Q: The target is holo-[acyl-carrier-protein] synthase from Pseudomonadota: MILGIGTDLVDSRRIANSLDRFGARFETRIFTEKEIETARNRPDPSLFYAKRFAVKEAVYKALSAAEVAGLGWREAETLNDPNGAPRLHLSGGCKTALERLTPEGYKASIHISLSDELPYAQAFVVISASMIQTGI

The starting minibinder is: QERRFDIPKDDDELEKEMLEELIKWFINRFAGIDNDDIDVDVDVDGDDEFISGNYRVIVRLINIDGEEKYLIIVRRLPQ

This is the structural model for those sequences.
Amino acid sequence: MILGIGTDLVDSRRIANSLDRFGARFETRIFTEKEIETARNRPDPSLFYAKRFAVKEAVYKALSAAEVAGLGWREAETLNDPNGAPRLHLSGGCKTALERLTPEGYKASIHISLSDELPYAQAFVVISASMIQTGI
Amino acid sequence: QERRFDIPKDDDELEKEMLEELIKWFINRFAGIDNDDIDVDVDVDGDDEFISGNYRVIVRLINIDGEEKYLIIVRRLPQ
């Protein structure tokens, strides 16, 4: 079953402008240390950040049915696995929100897709649940 | 409808201009608009509350588990 859906479109030029104005203070309020470390090795850090920000916002929208106290941008972390595929990790309020959305006896799964067409980055998030297998 | 979001307050003081920019980003996401014309003027050292368009914005300096944070609450004004 589907627990939630979210999408977001981010103009990477807004990220670039904030980086120019605020530098590391901007980065550390939105992105995790690991996301920042990954970004510095990319040809276009602003586009990379726009993709990550779009995921954070799409996750926020997909979790919107959960009535939890404040959700933080750093609580939805996207890292690449060794094959380069993006993997989403939830913590804090985002993790709590997912647990509240997930019916008893079910396990949640999060699916993300990223796309860009400069200057825009887009993320799409689907949260699904499947029944926990108890056959063992 | 009400949305809540928090922004960490590190040991270094968050610049007023940067806090205002982050709040604008959050309001735009809640409103589903991409508008730079949102007027935000907040006090970084205390609580604040203001009206922006059709939204009431509340800023509270809070402590969660020993960490200081700005809690941003955005409510749509009644019709």
């Amino acid at each position: 079953m589907i627990l939630g859906i979210g999408t977001d479109l981010v103009d990477s030029r807004r990220i670039a402008n904030s980086l120019d104005r605020f530098g590391a203070r901007f980065e550390t309020r939105i992105f995790t240390e690991k996301e920042i470390e990954t970004a510095r090795n990319r040809p276009d850090p602003s586009l990379f950040y726009a993709k990550r920000f779009a995921v954070k916002e799409a996750v926020y929208k997909a979790l919107s049915a959960a009535e939890v106290a404040g959700l933080g941008w750093r609580e939805a972390e996207t890292l690449n696995d060794p094959n380069g595929a993006p993997r989403l990790h939830l913590s804090g309020g985002c993790k709590t929100a997912l647990e509240r959305l997930t019916p008893e006896g079910y396990k949640a799964s999060i699916h993300i897709s990223l796309s860009d067409e400069l200057p825009y980055a887009q993320a799409f998030v689907v949260i699904s649940a499947s029944m926990i297998q108890t056959g063992i | 409808q009400e949305r809540r979001f928090d922004i960490p307050k590190d040991d270094d003081e968050l610049e007023k201009e940067m806090l205002e920019e982050l709040i604008k980003w959050f309001i735009n996401r809640f409103a589903g608009i991409d508008n730079d014309d949102i007027d935000v003027d907040v006090d970084v050292d205390g609580d604040d509350e203001f009206i922006s368009g059709n939204y009431r914005v509340i800023v509270r300096l809070i402590n969660i588990d020993g960490e200081e944070k700005y809690l941003i609450i955005v409510r749509r004004l009644p019709q």

A: All structures and binding effects discussed here are computed predictions, not measurements.

Q: Binder Glu15, in the first helix, has no steady target contact. Is predicted binding increased, decreased or unchanged by E15W?

A: Decreased. The variant cannot be placed reliably on the target, so contacts offer no explanation. The start remains the working design.

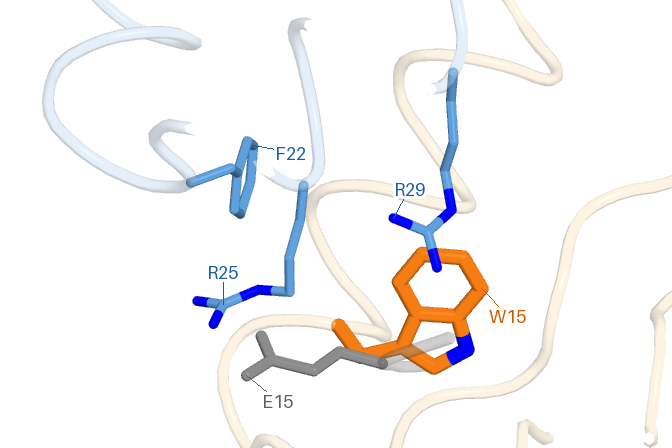
E15W near target Phe22, Arg25 and Arg29, with the old side chain gray, the new one orange and target residues blue. Only one of the repeated predictions is pictured each time, with dashes for its possible hydrogen bonds; the description keeps to bonds found in a majority of the models.

Q: Binder Arg4, in the first strand, makes a backbone hydrogen bond to target Tyr60. Claim: R4Y gives a better binder. Agree or disagree?

A: Disagree; it's predicted to be about equal, and is not kept. Tyrosine rests against target Ala69 and Gly70, perhaps offsetting contacts lost elsewhere.

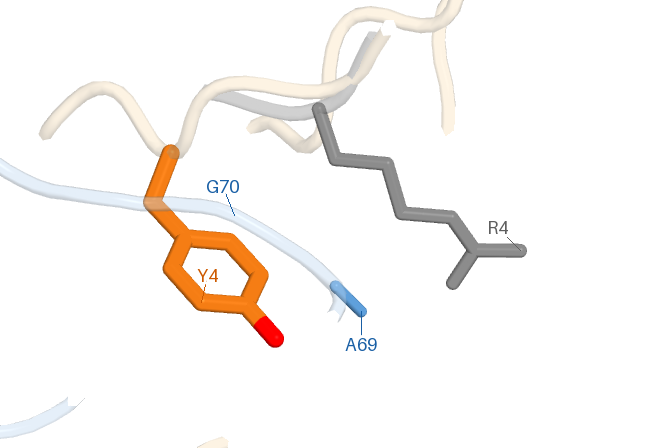
R4Y beside target Ala69 and Gly70, with the old binder overlaid on the new pose.

Q: Binder Asp6, on that strand, sits near target Glu75, while binder loop residue Glu13 grazes target Arg25. Does D6H/E13D gain or lose affinity?

A: It gains predicted affinity and becomes the working design. His6 lies along the target's Gly70 to Gly72 loop, hydrogen bonding to Glu75 and the backbones of Leu71 and Gly72. Asp13 makes no steady contact. Replacing charge repulsion with hydrogen bonds probably helps, though neither change is tested alone.

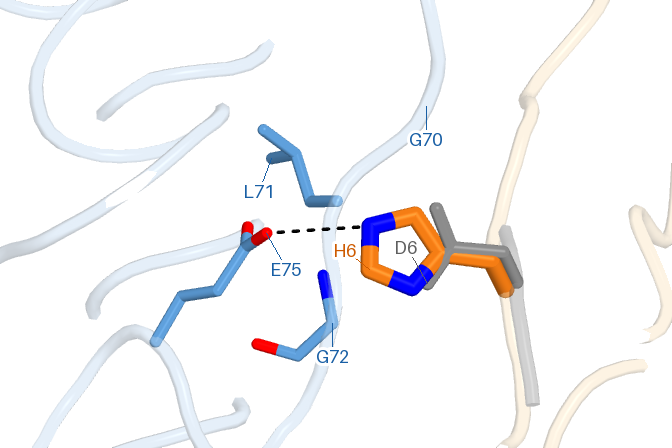
D6H with target Gly70, Leu71, Gly72 and Glu75.

Q: Binder Asn35, in a loop, has no lasting target contact. Does N35F make a better or a worse binder?

A: A better one, by prediction, so it is kept. Phe35 leans on target Arg14, plausibly because aromatic rings pair well with arginine's flat, charged group. Binder Arg3 also gains a salt bridge to target Glu57.

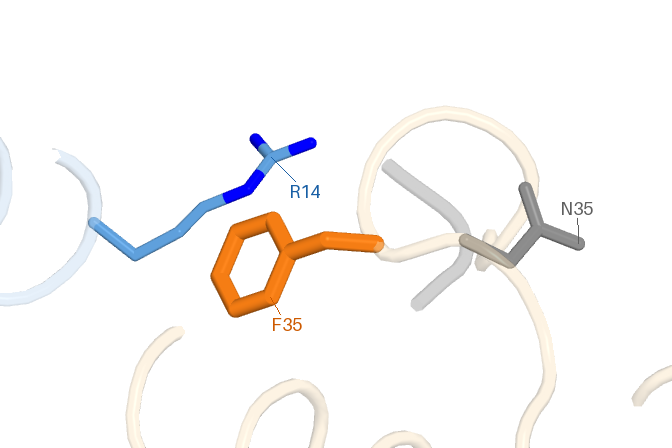
N35F beside target Arg14, with the old binder overlaid on the new pose.

Q: Binder loop residue Asp10 forms a salt bridge with target Arg29. On the binder's helix, Trp25 touches target Val10, Arg14, Ile15, Phe26 and Phe53 and hydrogen bonds to Ser18. Does D10E/W25Q damage the interface?

A: Yes, predicted binding suffers greatly, and the pair is dropped. Glu10 keeps the salt bridge, but Gln25 touches only target Trp73. Removing the large ring from a mostly hydrophobic pocket is the likely cause, although the changes come together.

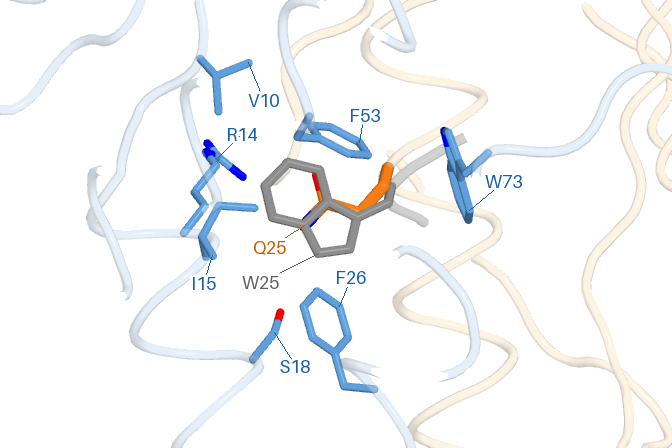
W25Q among target Val10, Arg14, Ile15, Ser18, Phe26, Phe53 and Trp73.

Q: In the binder's helix, Met18 touches target Phe22, Arg25, Phe26 and Arg29, and Glu21 meets target Ser18, Arg21 and Phe22. How would you classify the effect of M18L/E21D on binding?

A: Decreased in the prediction, so neither is kept. Asp21 retains its partners, while Leu18 loses target Arg29, and salt bridges to target Glu57 and Arg25 disappear elsewhere. Either change could be responsible.

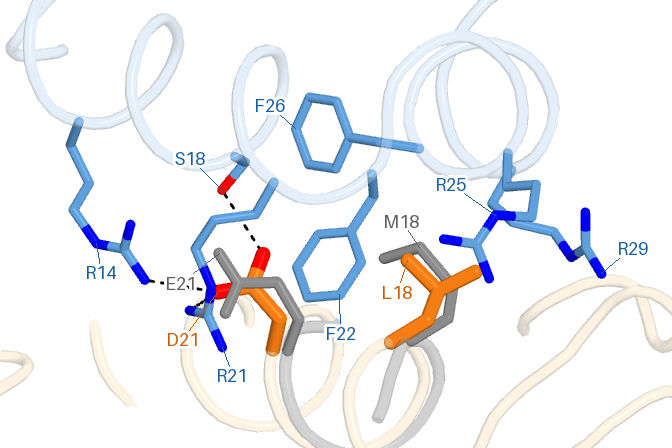
M18L/E21D with target Ser18, Arg21, Phe22, Arg25, Phe26 and Arg29.

Q: Binder His6 holds the target loop and Glu75, and binder Met18 spans target Phe22 to Arg29. Claim: H6V/M18V beats the working design. Agree or disagree?

A: Disagree; it's predicted to bind worse and is set aside. Val6 keeps the backbone bond to target Leu71 but loses Gly72 and Glu75. Val18 reaches only target Phe22 and Arg25. Thinner contact at both sites may explain the decline.

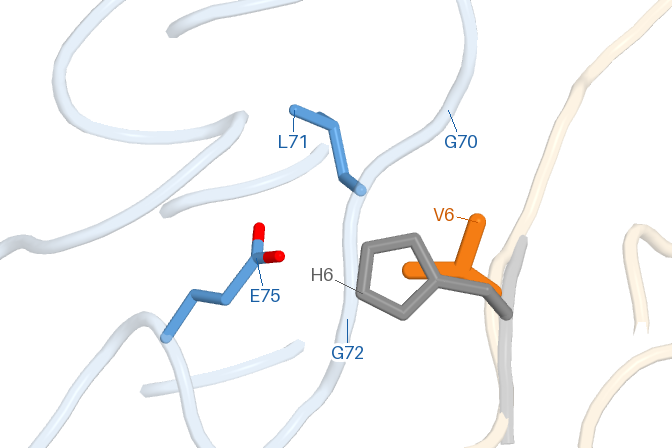
H6V with target Gly70, Leu71, Gly72 and Glu75.

Q: The binder's own Phe26, in the helix, only brushes target Trp73. Tell me whether F26I gains or loses affinity.

A: It gains modelled affinity and joins the working design. Ile26 settles against target Trp73, as does binder Ile7. The smaller, branched side chain may fit better beside that ring.

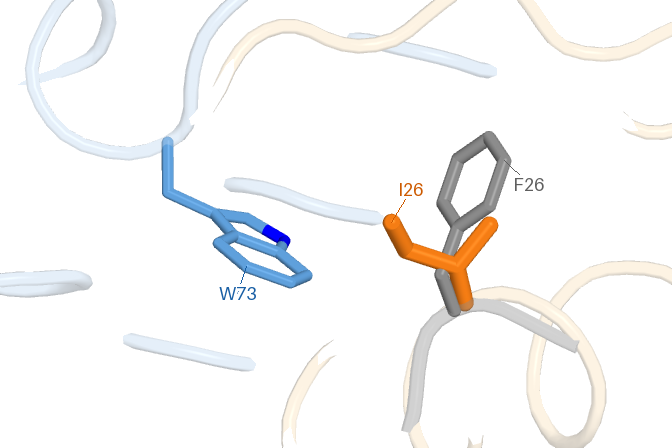
F26I beside target Trp73.

Q: Binder His6 still hydrogen bonds to target Leu71, Gly72 and Glu75. Does H6I make the binder better or worse?

A: Neither; predicted binding stays comparable, and histidine remains. Ile6 keeps only the contact with target Gly70 and the backbone bond to Leu71. Histidine's extra bonds therefore seem dispensable, and shedding aspartate's charge may have mattered more.

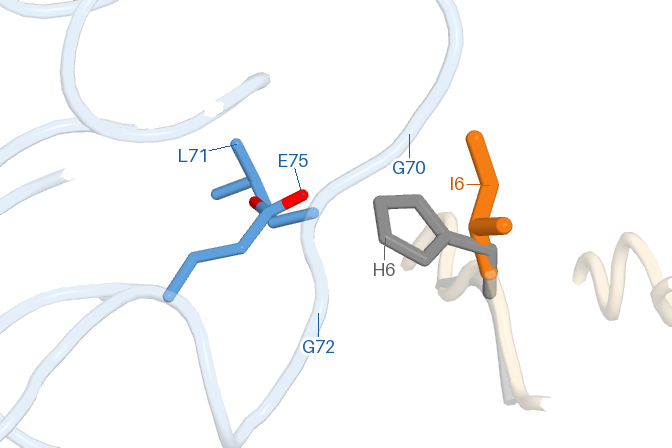
H6I with target Gly70, Leu71, Gly72 and Glu75.

Q: Binder Leu22, in the helix, nestles among target Phe26, Arg29, Ile30 and Trp73. Does L22F damage the interface?

A: No, binding is expected to hold, though the change is not adopted. Phe22 meets the same residues, suggesting that this patch accepts extra hydrophobic bulk without rewarding it.

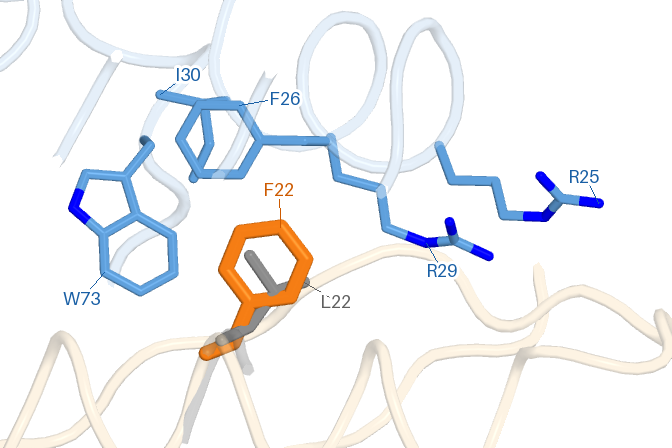
L22F among target Phe26, Arg29, Ile30 and Trp73.

Q: The binder's Leu71, in its fourth strand, just grazes target Ala69 and Gly70. Is binding increased, decreased or unchanged with L71P?

A: Sharply decreased in the prediction, so leucine stays. No reliable bound arrangement emerges. Proline lacks a backbone amide hydrogen and may disrupt the binder's sheet.

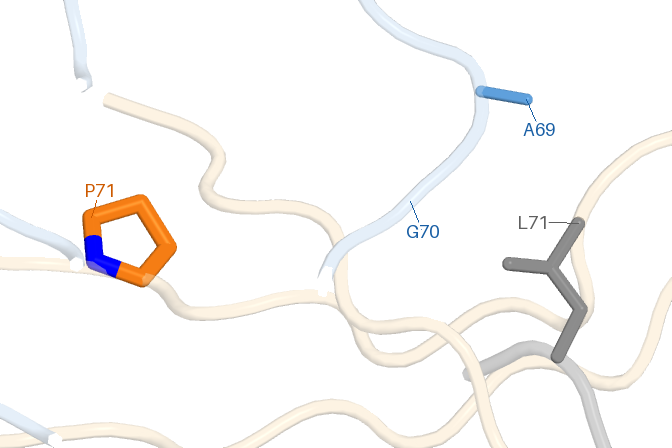
L71P near target Ala69 and Gly70, with the variant overlaid on the earlier design's pose.

Q: Binder Met18 still touches target Phe22, Arg25, Phe26 and Arg29. Claim: M18V alone improves binding. Agree or disagree?

A: Agree, it's predicted to bind better and is carried forward. Val18 gives up target Phe26 but keeps the others, and binder Glu21 now rests against target Ser18. A compact side chain may let the helix seat better. This casts suspicion on Val6 in H6V/M18V, although that design also lacked Ile26.

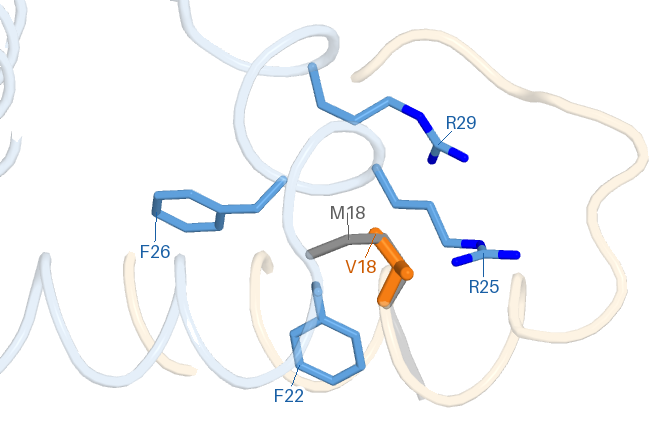
M18V with target Phe22, Arg25, Phe26 and Arg29.

Q: Binder Phe5, in the first strand, contacts target Tyr60, Leu71, Gly72 and Trp73. Does F5Y gain or lose affinity?

A: Neither; computed affinity is about unchanged, and phenylalanine stays. Tyr5 hydrogen bonds to target Glu57 and keeps Tyr60 and Trp73 but leaves Leu71 and Gly72, apparently an even trade.

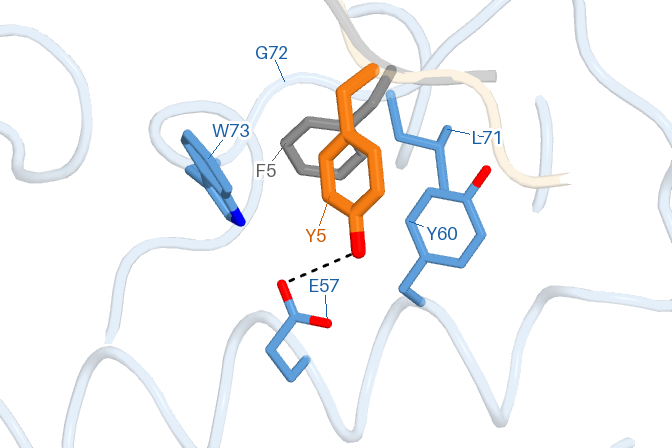
F5Y among target Glu57, Tyr60, Leu71, Gly72 and Trp73.

Q: Binder Arg4 now touches target Ala69 and hydrogen bonds to its backbone and that of Leu71. Is R4Q a better or a worse binder?

A: Neither; it's predicted to be comparable and is not kept. Gln4 loses the bond to target Ala69 but still touches it and pairs with the Leu71 backbone. This position probably contributes mainly through its main chain.

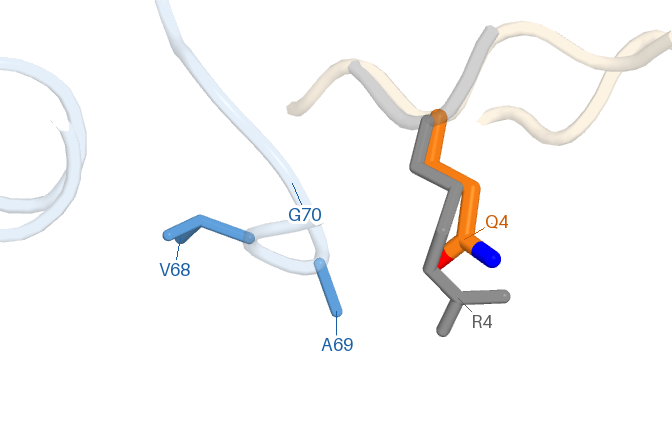
R4Q beside target Val68, Ala69 and Gly70.

Q: Binder Ile26 lies against target Trp73. Would I26Y damage the interface?

A: Yes, predicted binding suffers severely, so isoleucine stays. Tyr26 still touches Trp73, but binder Arg4 loses its bond to target Ala69, and binder Asp12 loses target Arg25. The larger ring may shift the binder, consistent with isoleucine also outdoing phenylalanine here.

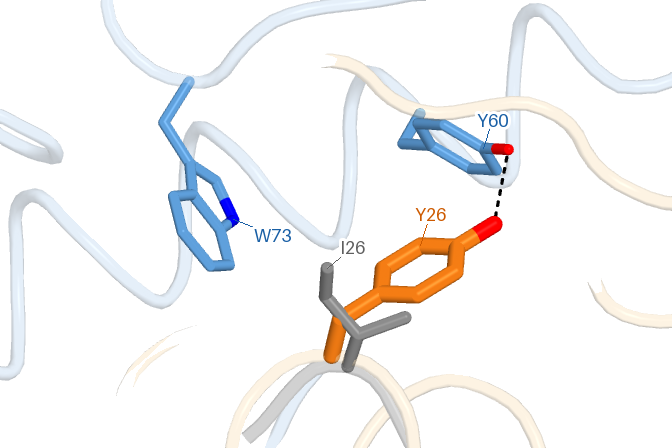
I26Y with target Tyr60 and Trp73.

Q: Binder Ile7, in the first strand, also touches target Trp73. Classify the effect of I7Y on binding.

A: Greatly decreased, by prediction, and the change is dropped. Tyr7 meets target Arg29 instead of Trp73, while binder Pro8 loses its contact and backbone hydrogen bond with that arginine. The ring probably fits poorly in isoleucine's place.

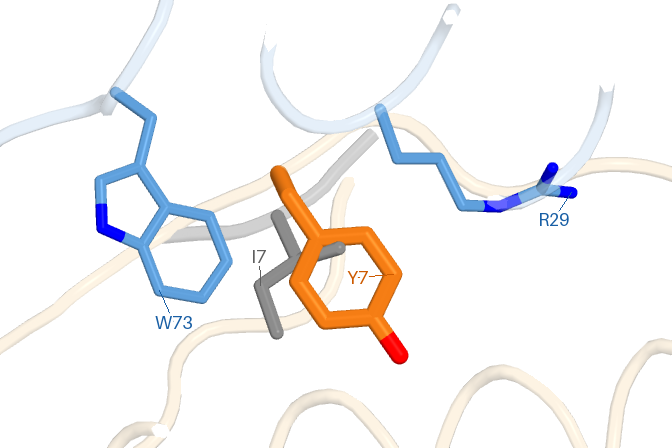
I7Y with target Arg29 and Trp73.

Q: Binder loop residue Asp12 forms a salt bridge with target Arg25. Claim: D12N binds better than the working design. Agree or disagree?

A: Disagree; it's predicted to be about equal, so aspartate remains. Asn12 still touches Arg25 and hydrogen bonds to it, which seems to make up for the lost charge pairing.

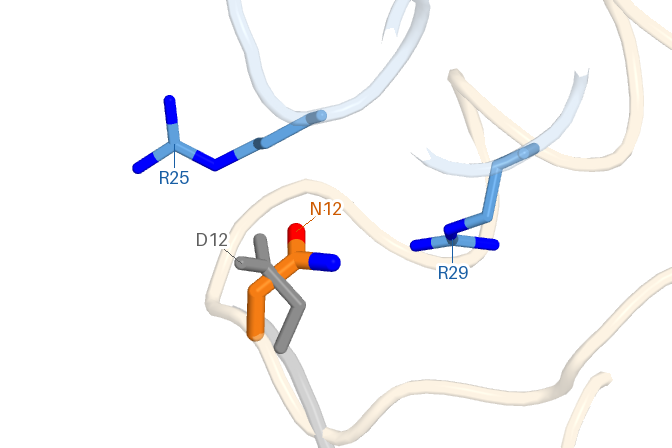
D12N near target Arg25 and Arg29.

Q: Which design is best overall?

A: The one carrying D6H/E13D/M18V/F26I/N35F, which is predicted to bind far better than the start, with a confidently modelled interface: QERRFHIPKDDDDLEKEVLEELIKWIINRFAGIDFDDIDVDVDVDGDDEFISGNYRVIVRLINIDGEEKYLIIVRRLPQ

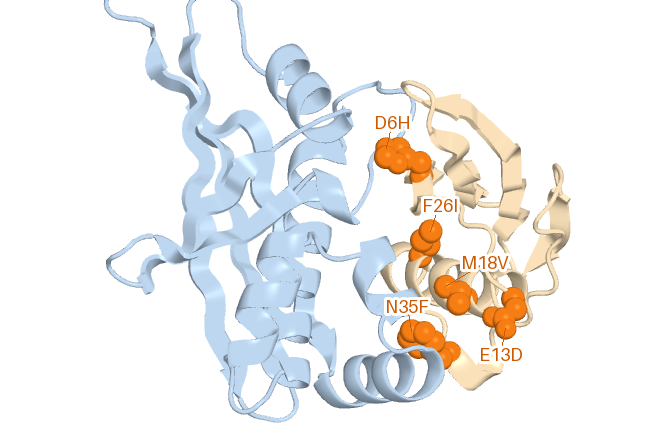
The final complex, with the target pale blue, the binder pale orange and side chains that differ from the start as orange spheres.

Q: What does this target want from a binder?

A: The predictions favor a helix with a fitted hydrophobic face: Trp25 against target Ile15, Phe26 and Phe53, compact valine at 18, leucine or phenylalanine at 22, and isoleucine at 26 against target Trp73. Around it, binder Glu21 pairs with target Arg14 and Arg21, binder Arg29 with target Asp8, and an aromatic ring at binder position 35 covers target Arg14.

They also favor a strand whose backbone at positions 4 and 6 bonds to target Leu71, with an aromatic at 5, histidine or isoleucine at 6, and isoleucine at 7. Binder positions 4 and 12 tolerate losing their charge.

On the binder, they disfavor tyrosine at 7 or 26, tryptophan at 15 and proline at 71. Less certainly, since these come from paired changes, they disfavor a smaller polar residue at 25 and an acid at 6 facing target Glu75.